Side-chain preferences of a minibinder against a Lactobacillus iners BRO-N domain protein

The surface covered by the binder comprised a short strand near the N-terminus of the target and a largely hydrophobic helical stretch toward its C-terminus. The target was a BRO-N domain-containing protein from Lactobacillus iners, possibly represented by a single domain, and the binder was a 73-residue minibinder. All structures and binding outcomes described here were computed rather than measured.

Target sequence: MENIESGVQTLYFEYNRIQMIAIGSSPYFNLEDVCEILKIKDTKRAKARLDEQGVCDVMTFTPSGFQKKDFISETNLYRLIFKSHRLENIKFAVWMTSEVLPIFTRNKVIKKLIRDLEELRTNDLEKLKERNSLK

Starting binder sequence: SNIERTTYVINAEGNILDITIEEDKDTKIVIVTILVKRPNGSLLMIKFFIYPAPDGTTAEKAKKIVERIKAEQ

In the starting model, the binder's fourth strand paired with the target strand through a backbone hydrogen bond between binder K47 and target T10. Nonpolar residues of the binder's sheet and helix covered target I103, F104, I110, L113 and L117, while binder R38, N40 and S42 made polar contacts with target E99. A script chose the mutations, and each variant was built on and compared with the incumbent, the best design up to that point.

Modeling suggested that, upon the Y51P mutation, the binder retained its affinity for the target. In the loop after the fourth strand, tyrosine had rested against target F66 and L128, whereas proline met L125 and L128. One nonpolar contact apparently substituted for another, and the starting design remained the incumbent.

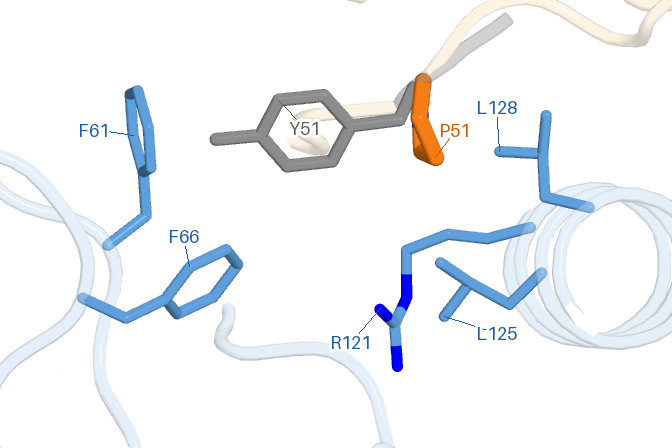
The Y51P site with target F66, L125 and L128, showing the old side chain in gray, the new one in orange and target residues in blue. Dashes in these pictures mark polar contacts in a single prediction; the description keeps to bonds found in a majority of the models.

K47E+F48M+Y51P was predicted to make the binder more potent than the incumbent. Glutamate preserved the backbone bond to target T10, and the flexible methionine kept target Q9 and L117 while exchanging I114 for E118. Proline lay against target L125. Since Y51P alone had been neutral, the strand mutations probably contributed, although their effects could not be separated. This variant became the incumbent.

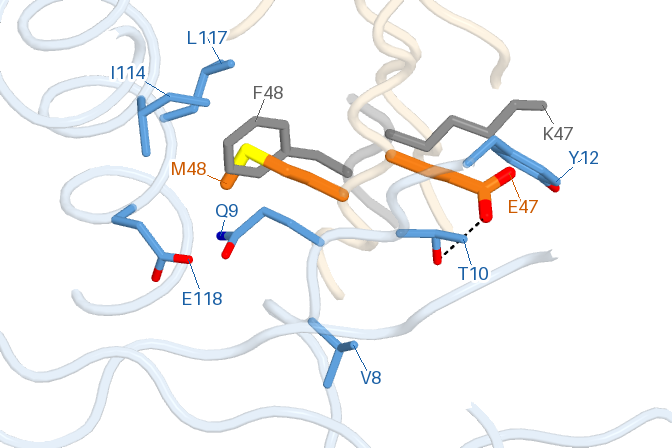
The K47E and F48M sites with target Q9, T10, I114, L117 and E118.

In the I34V+N40D+E47T variant, the modeled interaction was greatly weakened. The binder shifted on the target: valine still touched target L113, but threonine lost the strand pairing with T10 and met Y78 instead. Binder D40 and R38 both lacked the earlier bonds to target E99. Repulsion between aspartate and E99 was a plausible cause, though no mutation was isolated.

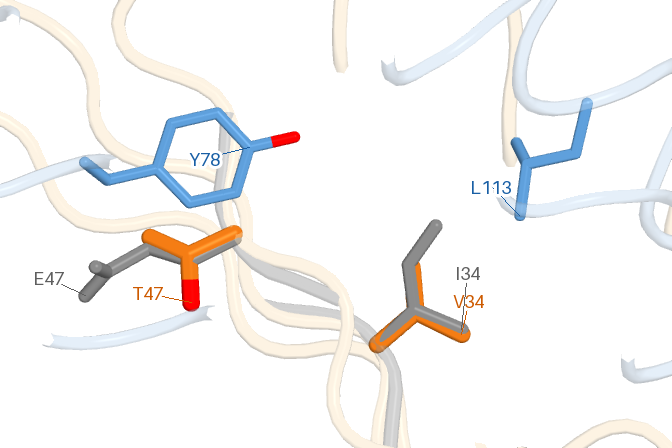
The I34V and E47T sites with target Y78 and L113, with the old binder laid onto the new pose.

With I50F introduced, binding was expected to stay about the same. Isoleucine, in the fourth strand, had contacted target L120 and R121, and the larger ring also reached L117. Binder V32 lost its own contact with L117, suggesting that hydrophobic coverage had merely been redistributed. The mutation was not retained.

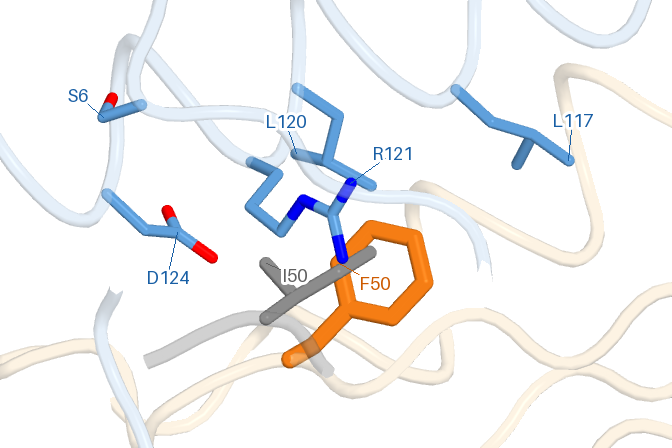
The I50F site with target L117, L120 and R121.

The K61Y variant was predicted to associate with the target as readily as the incumbent. Lysine, on the binder's helix, had lain against target L120 and near the similarly charged K127. Tyrosine kept the L120 contact and removed that charge, without enough benefit to displace the incumbent.

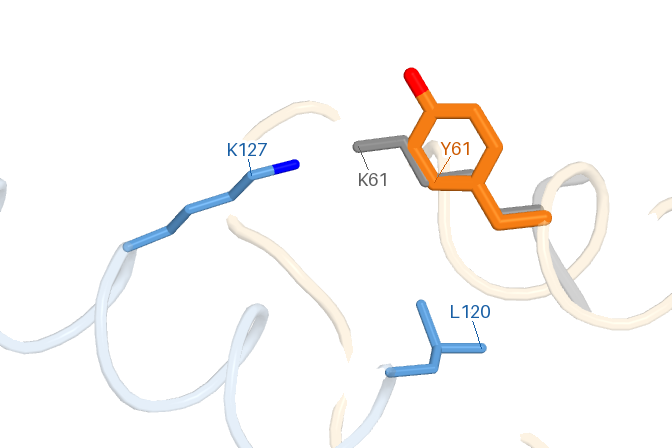
The K61Y site with target L120 and K127.

Modeling indicated that F49L left affinity essentially unchanged. Phenylalanine, in the fourth strand, had only grazed target V8 and R121, while leucine settled against target F61. An aromatic ring thus seemed dispensable here, but the incumbent stood.

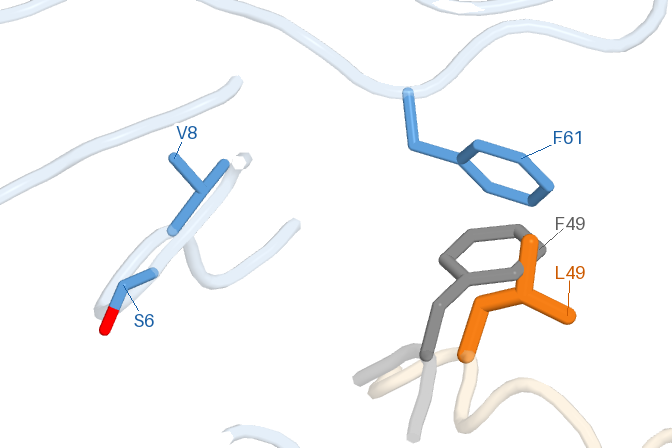
The F49L site with target V8 and F61.

E47A rendered the binder less potent in the predictions. Alanine only brushed target V8, Q9 and T10, and the backbone bond was lost, as were the contacts of binder L44 with target W95 and binder I50 with target L120. Alanine can form the same backbone bonds as glutamate, so the side chain may have supported strand pairing indirectly. Glutamate was kept.

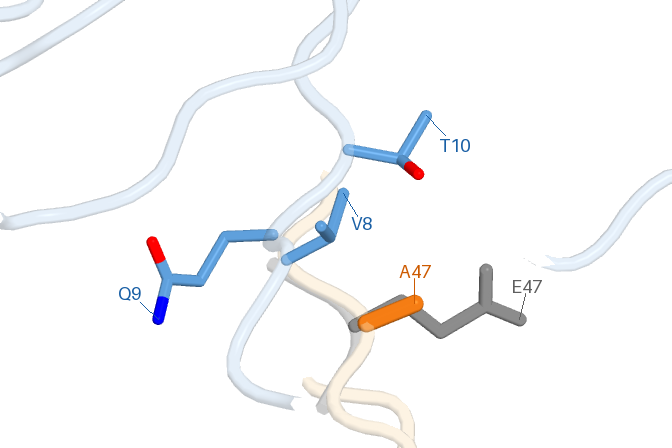
The E47A site with target V8, Q9 and T10.

In the M45Q variant, the computed interaction was preserved. Glutamine lay against target Y12 as methionine had, suggesting that a polar side chain of similar length could serve at this strand position. The incumbent was unchanged.

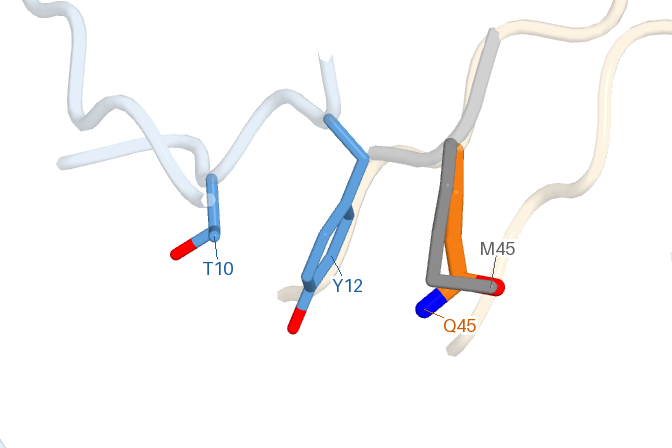
The M45Q site with target T10 and Y12.

When E13G+F49L+I50F was introduced, predicted binding stayed about the same. Glycine gave up a loop contact with target N107, while leucine met target F61 and T62 and formed a backbone hydrogen bond to R121. Phenylalanine again took over target L117 from binder V32. These exchanges apparently balanced, and none was carried forward.

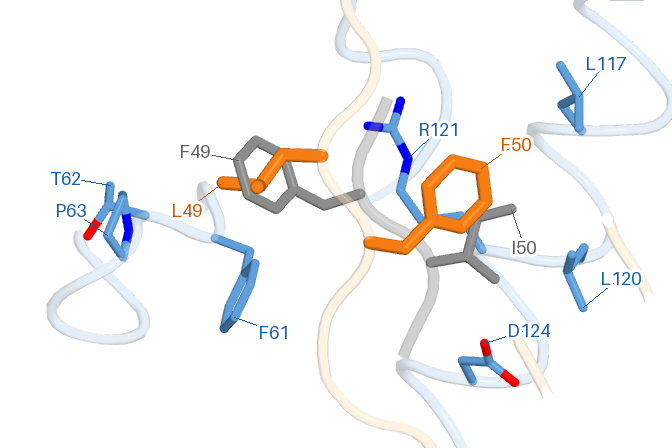
The F49L and I50F sites with target F61, T62, L117, L120 and R121.

The I31T variant was predicted to associate more readily than the incumbent. Neither isoleucine nor threonine, in the third strand, made lasting contact with the target, although binder F49 now rested against target F61. A subtle adjustment of the sheet was possible, but direct contacts did not explain the gain. I31T joined the incumbent.

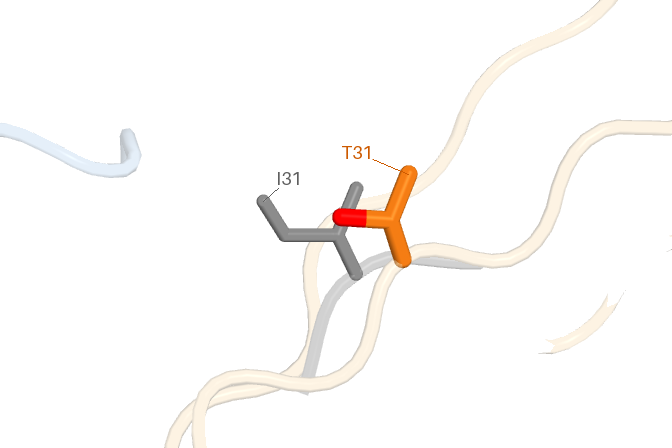
The I31T site, with no target residue close enough to be drawn.

Modeling suggested that, upon E47M+K61E+V66E, the binder lost much of its affinity. No reliable bound arrangement emerged. In the incumbent, binder E47 had hydrogen-bonded to target T10 and Y12, binder K61 had formed a salt bridge with target D124, and binder V66 had skirted target L113. The new glutamates may have been unwelcome beside acidic D124 and nonpolar L113, but the cause could not be assigned, and the variant was discarded.

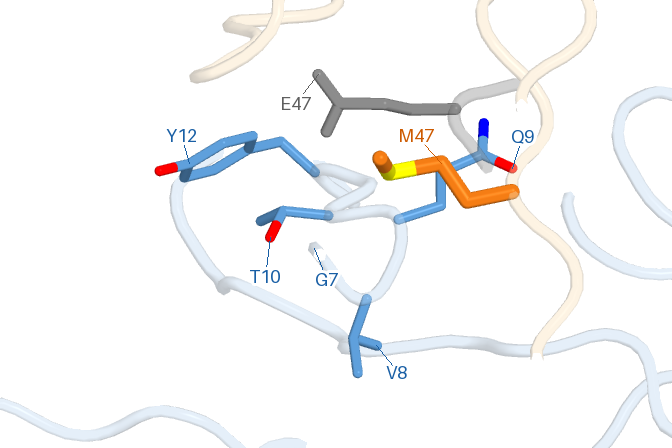
The E47M site with target Q9, T10 and Y12.

I50F, now in the I31T background, left the binder about equally potent in the model. Isoleucine had contacted only target R121 here, whereas phenylalanine also covered L117 and L120. Binder V32 once more lost L117, which may have offset the extra contact, and isoleucine stayed.

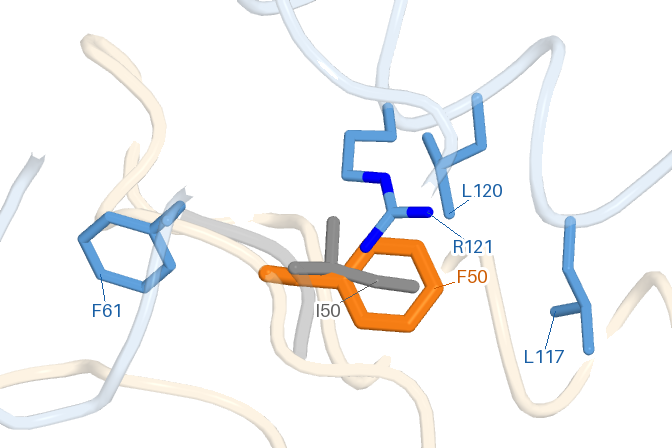
The I50F site with target F61, L117, L120 and R121.

In the S42Y variant, the predicted interaction was weakened. Serine, in the fourth strand, had hydrogen-bonded to target E99. Tyrosine instead lay across W95 and E99 and bonded to W95. The compact hydroxyl link to the carboxylate was evidently worth more in the model than the added aromatic surface, and serine was retained.

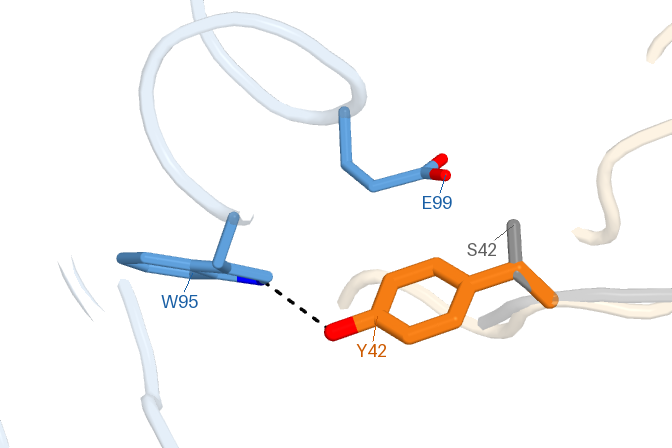
The S42Y site with target W95 and E99.

With K61Y introduced into the incumbent carrying I31T, binding was expected to improve. Tyrosine kept target L120, surrendered the salt bridge to D124 and removed the positive charge near K127, which now paired with binder D55. That new salt bridge, not gained when K61Y was neutral earlier, may account for the difference between backgrounds. This variant became the incumbent.

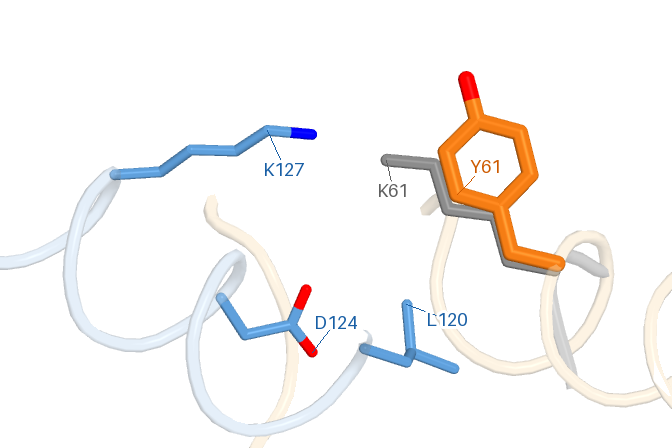
The K61Y site with target L120, D124 and K127.

The E47A+I50L+P51L variant was predicted to associate far less readily than the incumbent. Alanine lost the hydrogen bonds to target T10 and Y12, and binder L50 scarcely reached target R121. Binder L51 met target L120 and R121 but abandoned F61 and L125, while binder I29 lost target F61 and P63. The strand and adjoining loop appeared to have been unseated together, and the incumbent was kept.

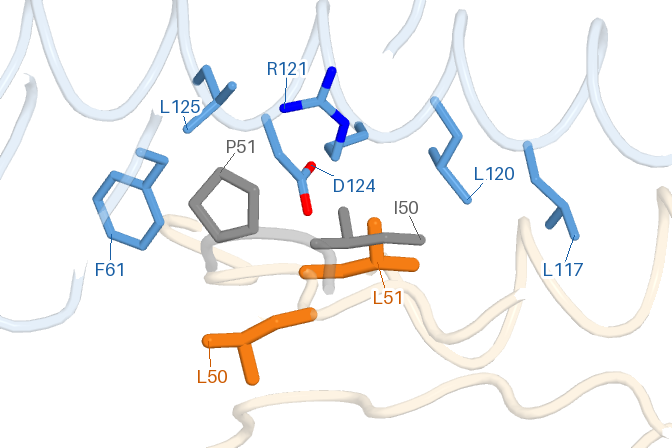
The I50L and P51L sites with target F61, L120, R121 and L125.

Modeling suggested that I50L alone cost the binder much of its affinity. Leucine kept target R121 but lost L120, a modest change that did not fully explain so large an effect. Because both isoleucine and phenylalanine had been accommodated, shape probably mattered beyond hydrophobicity. This mutation could have sufficed for the preceding variant's loss, and it was rejected.

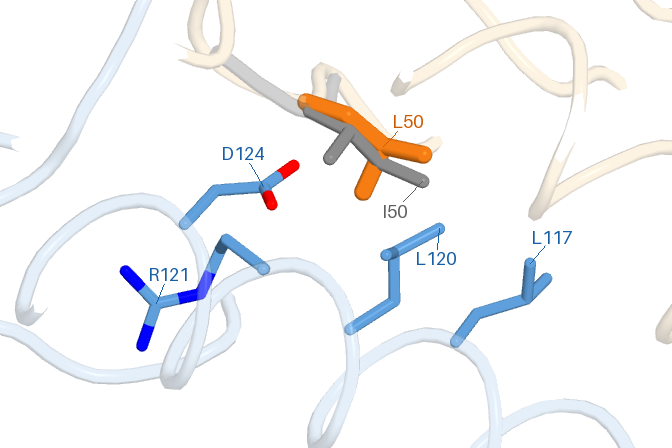
The I50L site with target L117, L120 and R121.

E47Q was predicted to leave the binder less potent than the incumbent. Glutamine maintained the hydrogen bonds to target T10 and Y12, although binder E13 lost its bond to the backbone of target K108. The local contacts offered little explanation. The negative charge may itself have been useful, perhaps making a stronger acceptor for the Y12 hydroxyl, and glutamate remained.

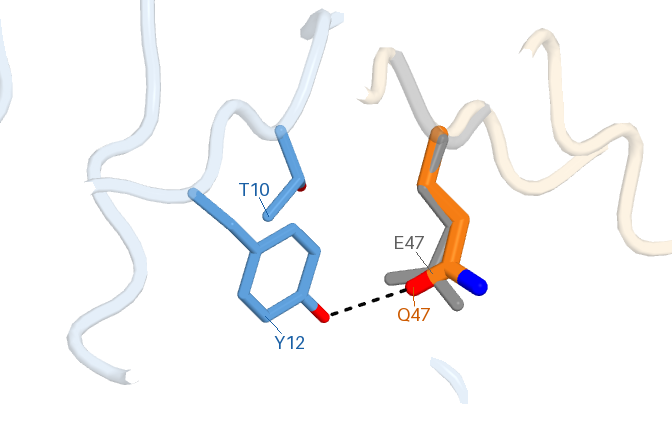
The E47Q site with target T10 and Y12.

In the P51N variant, the modeled interaction was greatly weakened. Proline had nestled among target F61, R121 and L125, whereas asparagine found no stable partner, and binder I29 again lost target F61 and P63. Since tyrosine had earlier matched proline, the loss of nonpolar surface seemed a likelier cause than the loss of rigidity alone. Proline was kept.

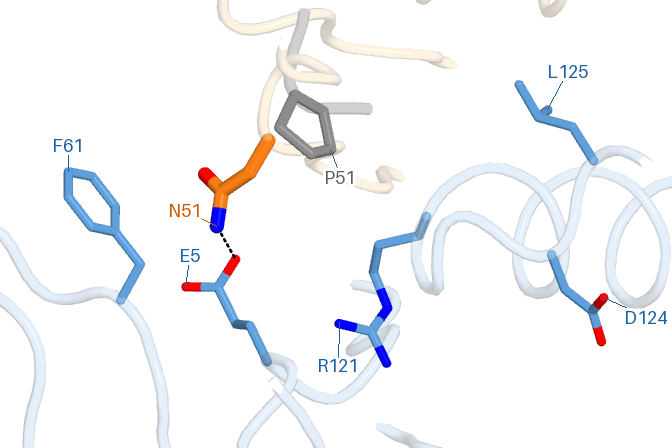
The P51N site with target F61, R121 and L125.

The best design overall carried I31T+K47E+F48M+Y51P+K61Y. It was predicted to bind far better than the starting design, with a confidently modeled interface.

Final binder sequence: SNIERTTYVINAEGNILDITIEEDKDTKIVTVTILVKRPNGSLLMIEMFIPPAPDGTTAEYAKKIVERIKAEQ

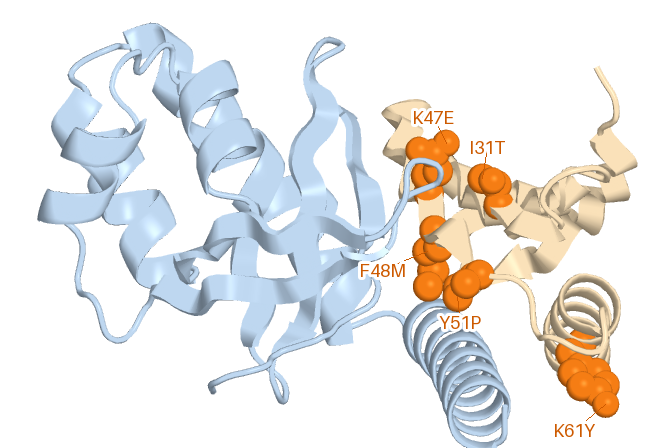
The final complex, with the target in pale blue, the binder in pale orange and side chains differing from the start as orange spheres.

Taken together, the predictions favored a binder that paired its fourth strand with the target strand and covered the helical surface with nonpolar side chains. Binder L44, I46 and M48 lay across target W95, I103, F104, I114 and L117, while binder L17, I34, V36, I65 and I69 covered target I110, L113 and L117, though most of these positions were not varied. Glutamate was preferred at binder position 47, beside target T10 and Y12. Position 50 accepted isoleucine or phenylalanine against target L120 and R121, and proline suited position 51, between target F61 and L125. Target E99 was well served by binder S42 and R38. Tyrosine at binder position 61 and threonine at 31 were favored, the former only once the latter was present, while positions 45 and 49 tolerated the replacements tried.

The predictions argued against alanine or glutamine at binder position 47, leucine at 50, asparagine at 51 and tyrosine at 42. Acidic residues near target E99 or D124 also warranted caution, although that evidence came only from combined mutations.